# Design review: a minibinder for a putative pre-16S rRNA nuclease

The starting design is a helical minibinder of 67 residues: MSRAEALELARRIYRELMGEDEEEEEEEEEDSERGLMRRVFIAHLARRILKNGGRRYEEYLRRRLAR

Its target is a putative pre-16S rRNA nuclease from Kiritimatiellota, or possibly one domain of it: MGRILGIDHGDVRIGIAMSDETAFLASPLTTVLNGKAAADEIAALVQEHNVETIVIGLPLNMDGSAGPATEKVRRFSKKLASKTDVPIVESDERLTTVTAHYNLREAGLDGKKRKGVVDMAAAQVILQDWLDAQP

Backbone model:
Amino acid sequence: MGRILGIDHGDVRIGIAMSDETAFLASPLTTVLNGKAAADEIAALVQEHNVETIVIGLPLNMDGSAGPATEKVRRFSKKLASKTDVPIVESDERLTTVTAHYNLREAGLDGKKRKGVVDMAAAQVILQDWLDAQP
Amino acid sequence: MSRAEALELARRIYRELMGEDEEEEEEEEEDSERGLMRRVFIAHLARRILKNGGRRYEEYLRRRLAR
């Protein structure tokens, strides 16, 4: 049992969530700009927090086929894998965005000043769904 | 368990995870990024408590408080 990092990869920003040390609960951590340094920054977070597994959301089309966003995530996963020895698990997250937006509305948030919060909320849902599925 | 009870359990778990007391929690600005993340976490956790039942989460809290 160790810390698990969750990733919501977007074109502009990448949302990051982190589990507790017993891998029971996911919480939002931060947002990283999706630029040249993004994989290095995430690898640094992995090392800083002693992360044992990375879970990245895989945005499939609703019919389950790969689309352009899927390919971007897979390319990013390969780049990240070159910078850390920690395993990267891809998680099918076709319903994650809906859940993240529902949670934001229940918390009384809109999307205006809260762009990073949306990304982190999505990462939290991705990670928590994966944690709940583990034995 | 009611929604209110689930929210309270979620708030207690948040405080234990973040190491915050009630004074620090009340001092956060509603619009600050930290305050927004707190509200999102609590709402999300409360929803899962209602969906999954509170027993796992109450036990988790007891284990942390016993440390």
């Amino acid at each position: 049992m160790g810390r698990i990092l969750g990733i919501d990869h977007g074109d502009v920003r990448i949302g990051i969530a982190m589990s507790d040390e017993t891998a029971f609960l996911a919480s939002p951590l931060t947002t990283v700009l999706n630029g040249k340094a993004a994989a290095d920054e995430i690898a640094a977070l992995v090392q800083e927090h002693n992360v044992e597994t990375i879970v990245i959301g895989l945005p499939l089309n609703m019919d389950g086929s790969a689309g352009p966003a899927t390919e971007k995530v897979r390319r990013f996963s390969k780049k990240l894998a070159s910078k850390t020895d920690v395993p990267i698990v891809e998680s099918d997250e076709r319903l994650t965005t809906v859940t993240a937006h529902y949670n934001l509305r229940e918390a009384g948030l809109d999307g205006k000043k809260r762009k990073g919060v949306v990304d982190m909320a999505a990462a939290q849902v991705i990670l928590q769904d994966w944690l709940d599925a583990q034995p | 368990m009611s929604r209110a009870e689930a929210l309270e359990l979620a708030r207690r778990i948040y405080r234990e995870l973040m190491g915050e007391d009630e004074e620090e929690e009340e001092e956060e600005e509603e619009d600050s990024e930290r305050g927004l993340m707190r509200r999102v976490f609590i709402a999300h956790l409360a929803r899962r408590i209602l969906k999954n039942g509170g027993r796992r989460y109450e036990e988790y809290l007891r284990r942390r408080l016993a440390r």

All structures and binding effects described here come from computation, not measurement.

Binder helix 3 supplies most of the interface. Its L36, M37, V40 and F41 rest on a largely nonpolar surface that includes target P28, L109, V117, M120 and A121. Farther along, binder H44 and R48 meet the target helix running through Q124 to D132. Binder helix 4 covers the target loop carrying D20, E21, F24 and L25.

Each candidate mutates the parent sequence, meaning the best binder so far.

## Helix 3 and the neighboring D20–L25 target loop

Candidate 1 combines R39->Q, R48->K and Y60->M. In the parent sequence, R39 hydrogen-bonds to the backbone of target A107, R48 pairs with target D129 and D132, and Y60 hydrogen-bonds to target D20 while lying against F24 and L25. Following these mutations, the complex shows impaired predicted binding. No reliable pose emerges, so contacts cannot explain the loss, and no single mutation can be blamed.

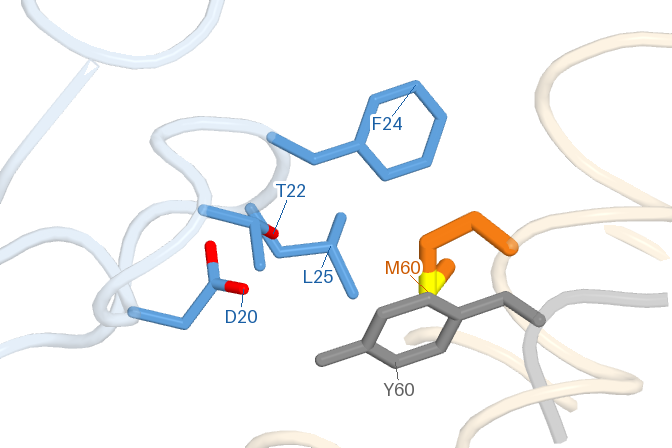
Y60->M beside target D20, F24 and L25, with the old side chain gray, the new one orange and target residues blue. Dashes in these pictures mark polar contacts in a single prediction; the text follows the consensus of the predictions, so the two can differ.

Candidate 2 makes V40->L in helix 3, where valine touches target A121. For this variant, predicted affinity rises sharply, and L40 enters the parent sequence. Leucine keeps A121 and also reaches target P28 and N103, suggesting that it fills space valine leaves empty. Binder D31 gains a salt bridge to target K112 and a backbone hydrogen bond to target R114, although some packing elsewhere in helix 3 is lost.

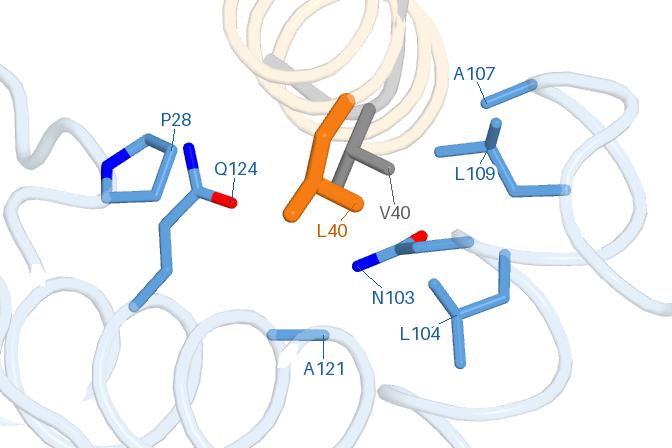
V40->L among target P28, N103 and A121.

Candidate 3 makes Y60->W in helix 4, replacing the ring that contacts target D20, F24 and L25. Due to this mutation, the modelled interaction is undermined. Tryptophan retains those contacts, so they do not explain the result. The bulkier ring may shift the binder, since binder D31 loses target K112 and binder M37 loses target L29.

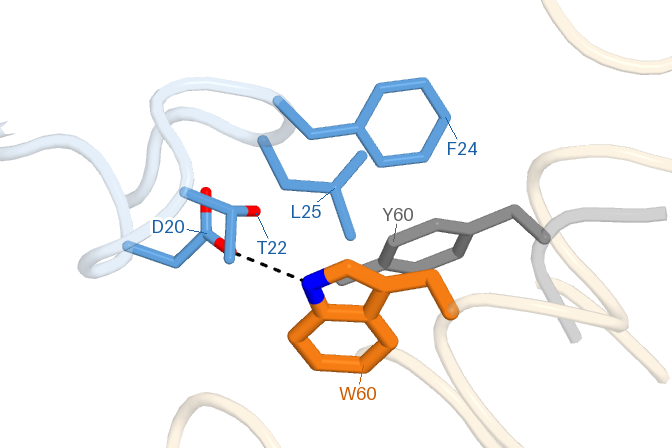
Y60->W beside target D20, F24 and L25.

## The rim of the interface

Candidate 4 makes E30->T at a binder loop position with no lasting target contact. From what the model says, it likely has no effect on binding, and E30 stays. Threonine finds no steady partner either, which probably explains the indifference.

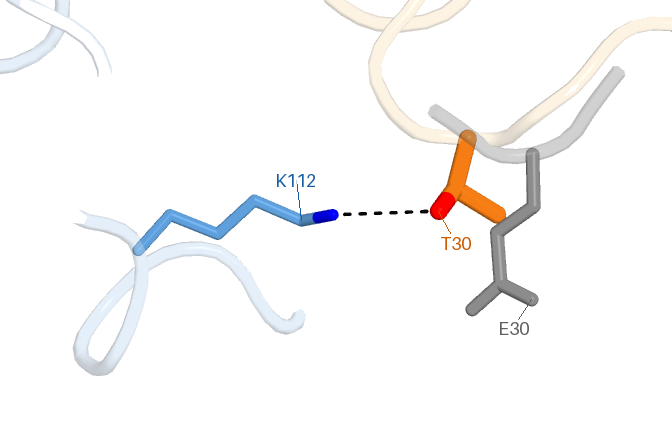
E30->T with target K112.

Candidate 5 makes L36->Y in helix 3, where leucine leans on target L109 and R114. Against the target, this variant is predicted to perform worse than the parent sequence. Tyrosine keeps both partners and adds target K112 and V117. Touching more residues is no guarantee of a gain, and a rigid ring with a polar tip may suit this patch less than an aliphatic chain.

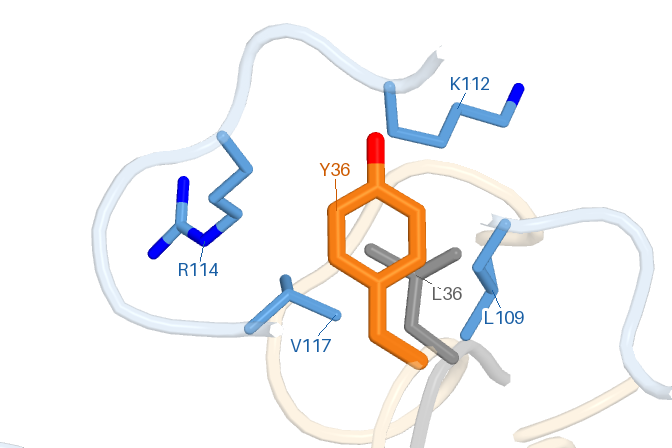
L36->Y among target L109, K112, R114 and V117.

Candidate 6 makes R3->Y in helix 1, where arginine forms a salt bridge with target E106. Following this mutation, computed binding is impaired. Tyrosine only grazes E106, so the lost charge pair is the likely cost.

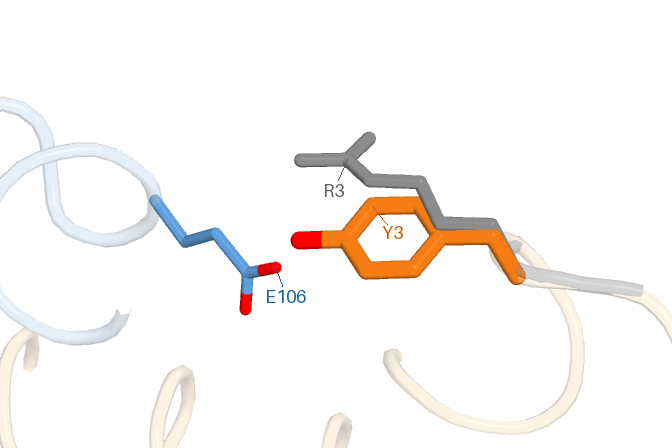
R3->Y beside target E106.

Candidate 7 makes R64->Y in helix 4, where arginine pairs with target D20 and E21. For this variant, predicted affinity falls steeply. Tyrosine hardly reaches E21, and binder D31 loses its backbone hydrogen bond to target R114. The adjacent acids appear to need a positive partner, which a neutral ring cannot provide.

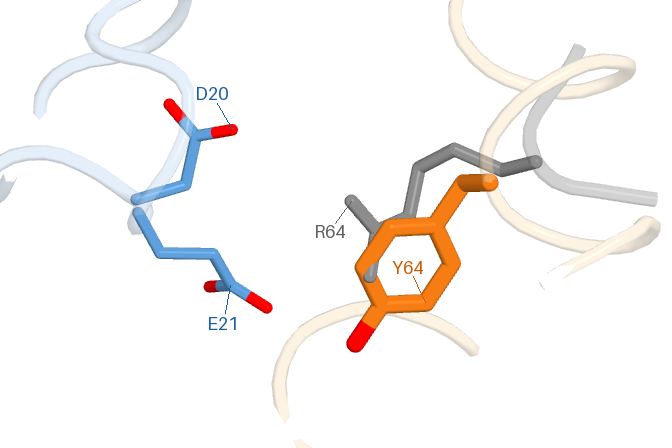
R64->Y beside target D20 and E21.

## Helix 3 along the target helices and adjoining loop

Candidate 8 makes H44->F, where histidine hydrogen-bonds to target N103 and sits against Q124, V125 and Q128. Due to this mutation, the predicted interaction is weakened. Phenylalanine preserves the packing but cannot form the hydrogen bond, suggesting that the ring's polarity matters. Binder R64 also loses its salt bridge with target D20.

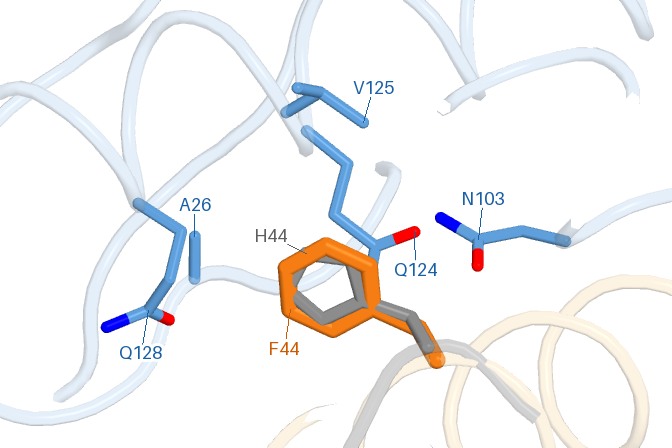
H44->F among target N103, Q124, V125 and Q128.

Candidate 9 makes R47->A, where arginine lies against target Y102. According to the model, this likely enhances binding, and A47 joins L40 in the parent sequence. Alanine only brushes target Y102 and N103, so new contacts do not explain the gain. It may help by favoring the helix and removing a long, flexible chain that has no salt bridge to the target.

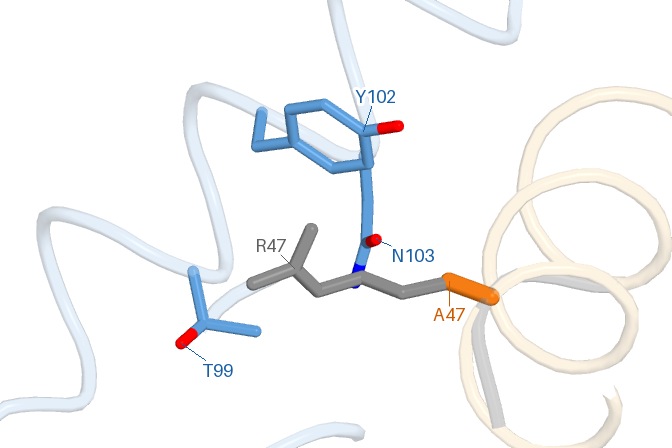
R47->A near target T99, Y102 and N103.

Candidate 10 makes H44->L, replacing the ring that links target N103 with Q124, V125 and Q128. Against the target, this variant is predicted to perform far worse than the parent sequence. Leucine touches target N103, A121 and Q124, but gives up the hydrogen bond along with V125 and Q128. Losing the ring's packing as well may be why it costs more than phenylalanine.

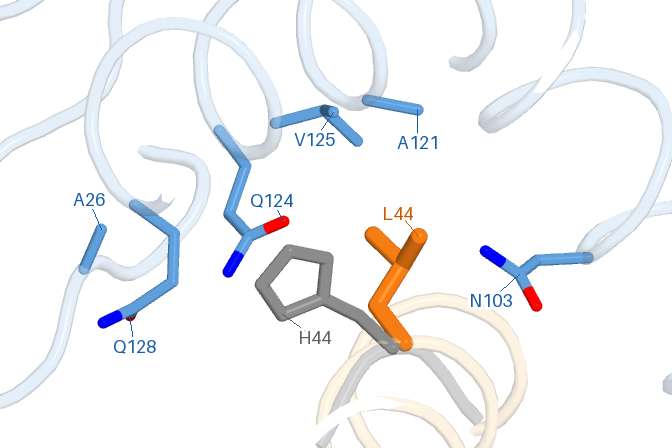
H44->L among target N103, A121, Q124, V125 and Q128.

Candidate 11 makes L36->I at the contact with target L109 and R114. Following this mutation, predicted binding is essentially unchanged, and the parent sequence keeps leucine. Isoleucine holds both partners and adds target V117, apparently serving as an equivalent aliphatic group.

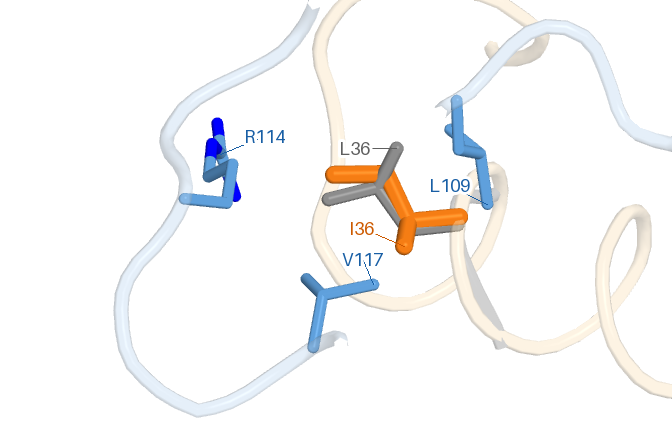
L36->I beside target L109, R114 and V117.

Candidate 12 makes H44->E, again replacing the histidine between target N103 and the Q124–Q128 stretch. For this variant, computed affinity drops far below that of the parent sequence. Glutamate retains only target V125. It lacks the ring's flat surface, and its charge is probably costly to shield from water here.

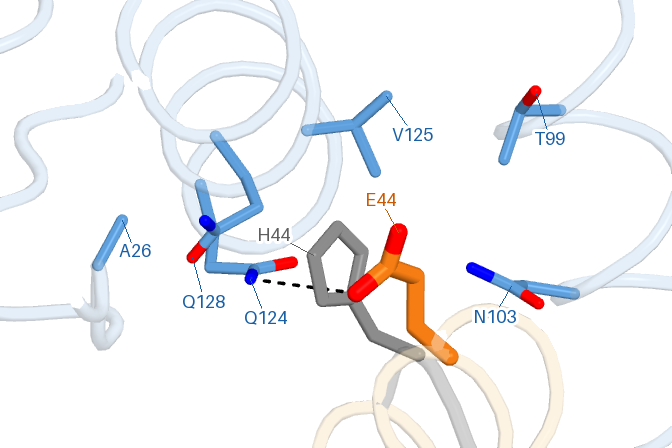
H44->E among target N103, Q124, V125 and Q128.

Candidate 13 combines E30->T, H44->L and A47->N. E30 has no steady partner, H44 engages target N103, Q124, V125 and Q128, and A47 skims target Y102 and N103. Due to these mutations, the modelled interaction is severely undermined. L44 touches only target Q124, while T30 and N47 make no lasting contact. H44->L is the likeliest cause, given its large penalty alone, though the effect of N47 is unresolved.

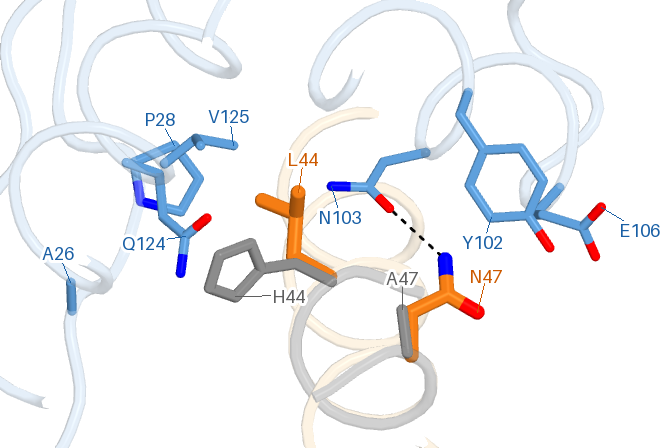
H44->L and A47->N near target Y102, N103, Q124 and V125.

## Helix 3 across the target strand and acidic patch

Candidate 14 combines L36->R, M37->R and R48->L. L36 touches target L109 and R114, M37 covers target P28, L29 and M120, and R48 rests on target Q128 while pairing with D129 and D132. From what the model says, the combination likely diminishes binding. R37 keeps methionine's partners, R36 trades target R114 for V117, and L48 loses the salt bridges. That loss, or added positive charge near target K112 and R114, could be responsible, but neither is isolated.

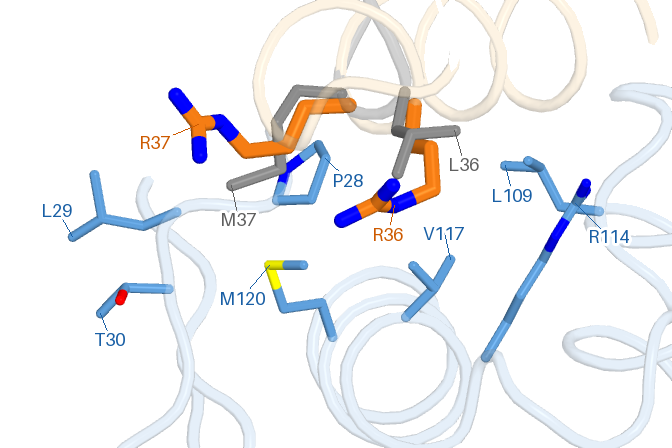
M37->R and L36->R near target P28, L29, L109, R114 and M120.

Candidate 15 makes L45->V, where leucine meets target L25. Against the target, this variant is expected to perform on par with the parent sequence, which keeps L45. Valine still reaches L25, so a smaller hydrophobic group seems sufficient.

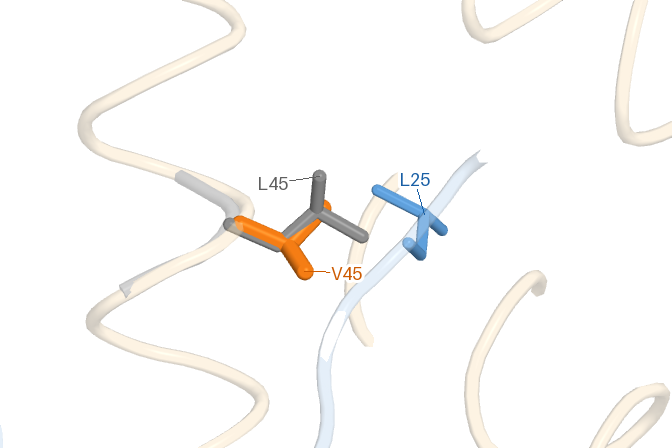
L45->V beside target L25.

Candidate 16 combines M18->L, A43->P and R48->K. M18, in helix 1, grazes target S27, A43 nestles against target E106 and A107, and R48 engages target Q128, D129 and D132. Following these mutations, predicted binding is greatly impaired. K48 keeps the salt bridges but loses Q128, L18 and P43 have no stable contacts, and binder R3 parts from target E106. Proline probably distorts helix 3, although it is not tested alone.

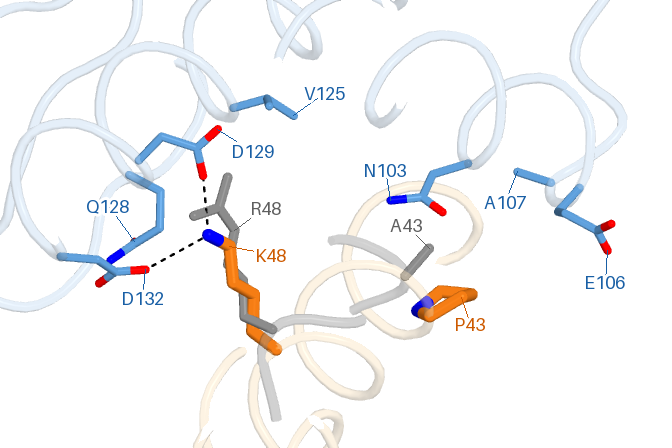
R48->K and A43->P near target E106, A107, D129 and D132.

Candidate 17 combines L36->I, M37->K and G54->P. L36 touches target L109 and R114, M37 lies on target P28, L29 and M120, and G54, in helix 4, has no steady target contact. For this variant, predicted affinity rises, and all three mutations are kept. I36 adds target V117, while K37 preserves methionine's packing and hydrogen-bonds to the backbone of target L29. P54 makes no lasting contact but might stiffen the binder. Since L36->I alone is neutral, K37 or P54 may contribute, but the credit belongs to the combination.

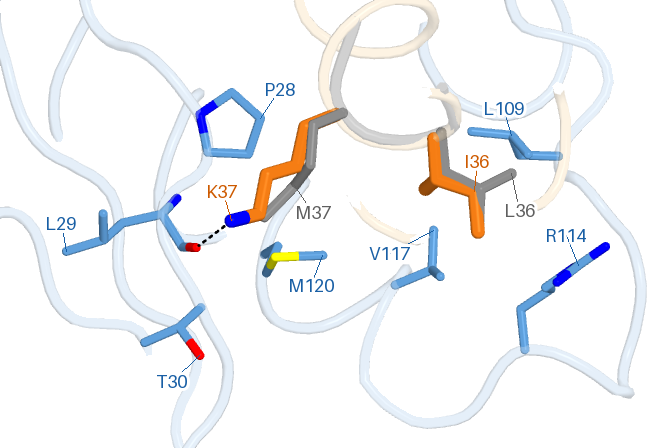
M37->K and L36->I near target P28, L29, L109, V117 and M120.

## The whole interface

Candidate 17 is the best design overall, with far better predicted binding than the start. It carries L36->I, M37->K, V40->L, R47->A and G54->P.

Final sequence: MSRAEALELARRIYRELMGEDEEEEEEEEEDSERGIKRRLFIAHLAARILKNGPRRYEEYLRRRLAR

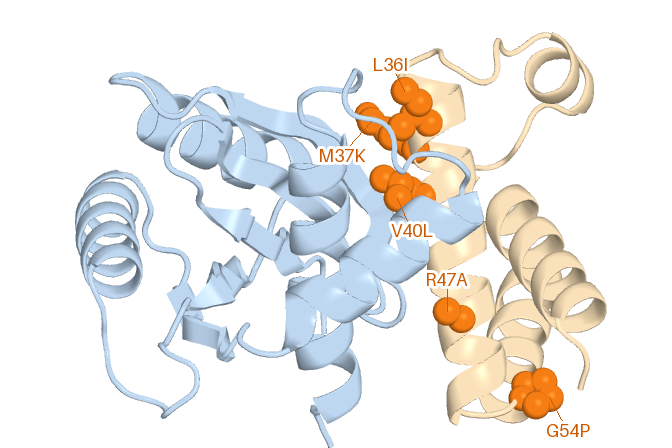
The final complex, with the target pale blue, the binder pale orange and side chains that differ from the start as orange spheres.

The predictions favor an unbroken helix 3 centered on binder L40, which fills the space by target P28 and A121, and binder H44, which combines ring packing with a hydrogen bond to target N103. Elsewhere on that helix, leucine or isoleucine suits position 36, leucine or valine suits 45, and alanine is preferred to arginine at 47. Binder K37 and P54 are supported only together with I36.

Around this center, the predictions favor positive residues facing the target's acids: binder R64 at target D20 and E21, binder R3 at target E106 and, on less direct evidence, binder R48 at target D129 and D132. Binder Y60 suits the loop at target D20, F24 and L25 better than tryptophan does. The predictions argue against tyrosine at binder positions 3, 36 or 64, against phenylalanine and especially leucine or glutamate at 44, and probably against proline within helix 3.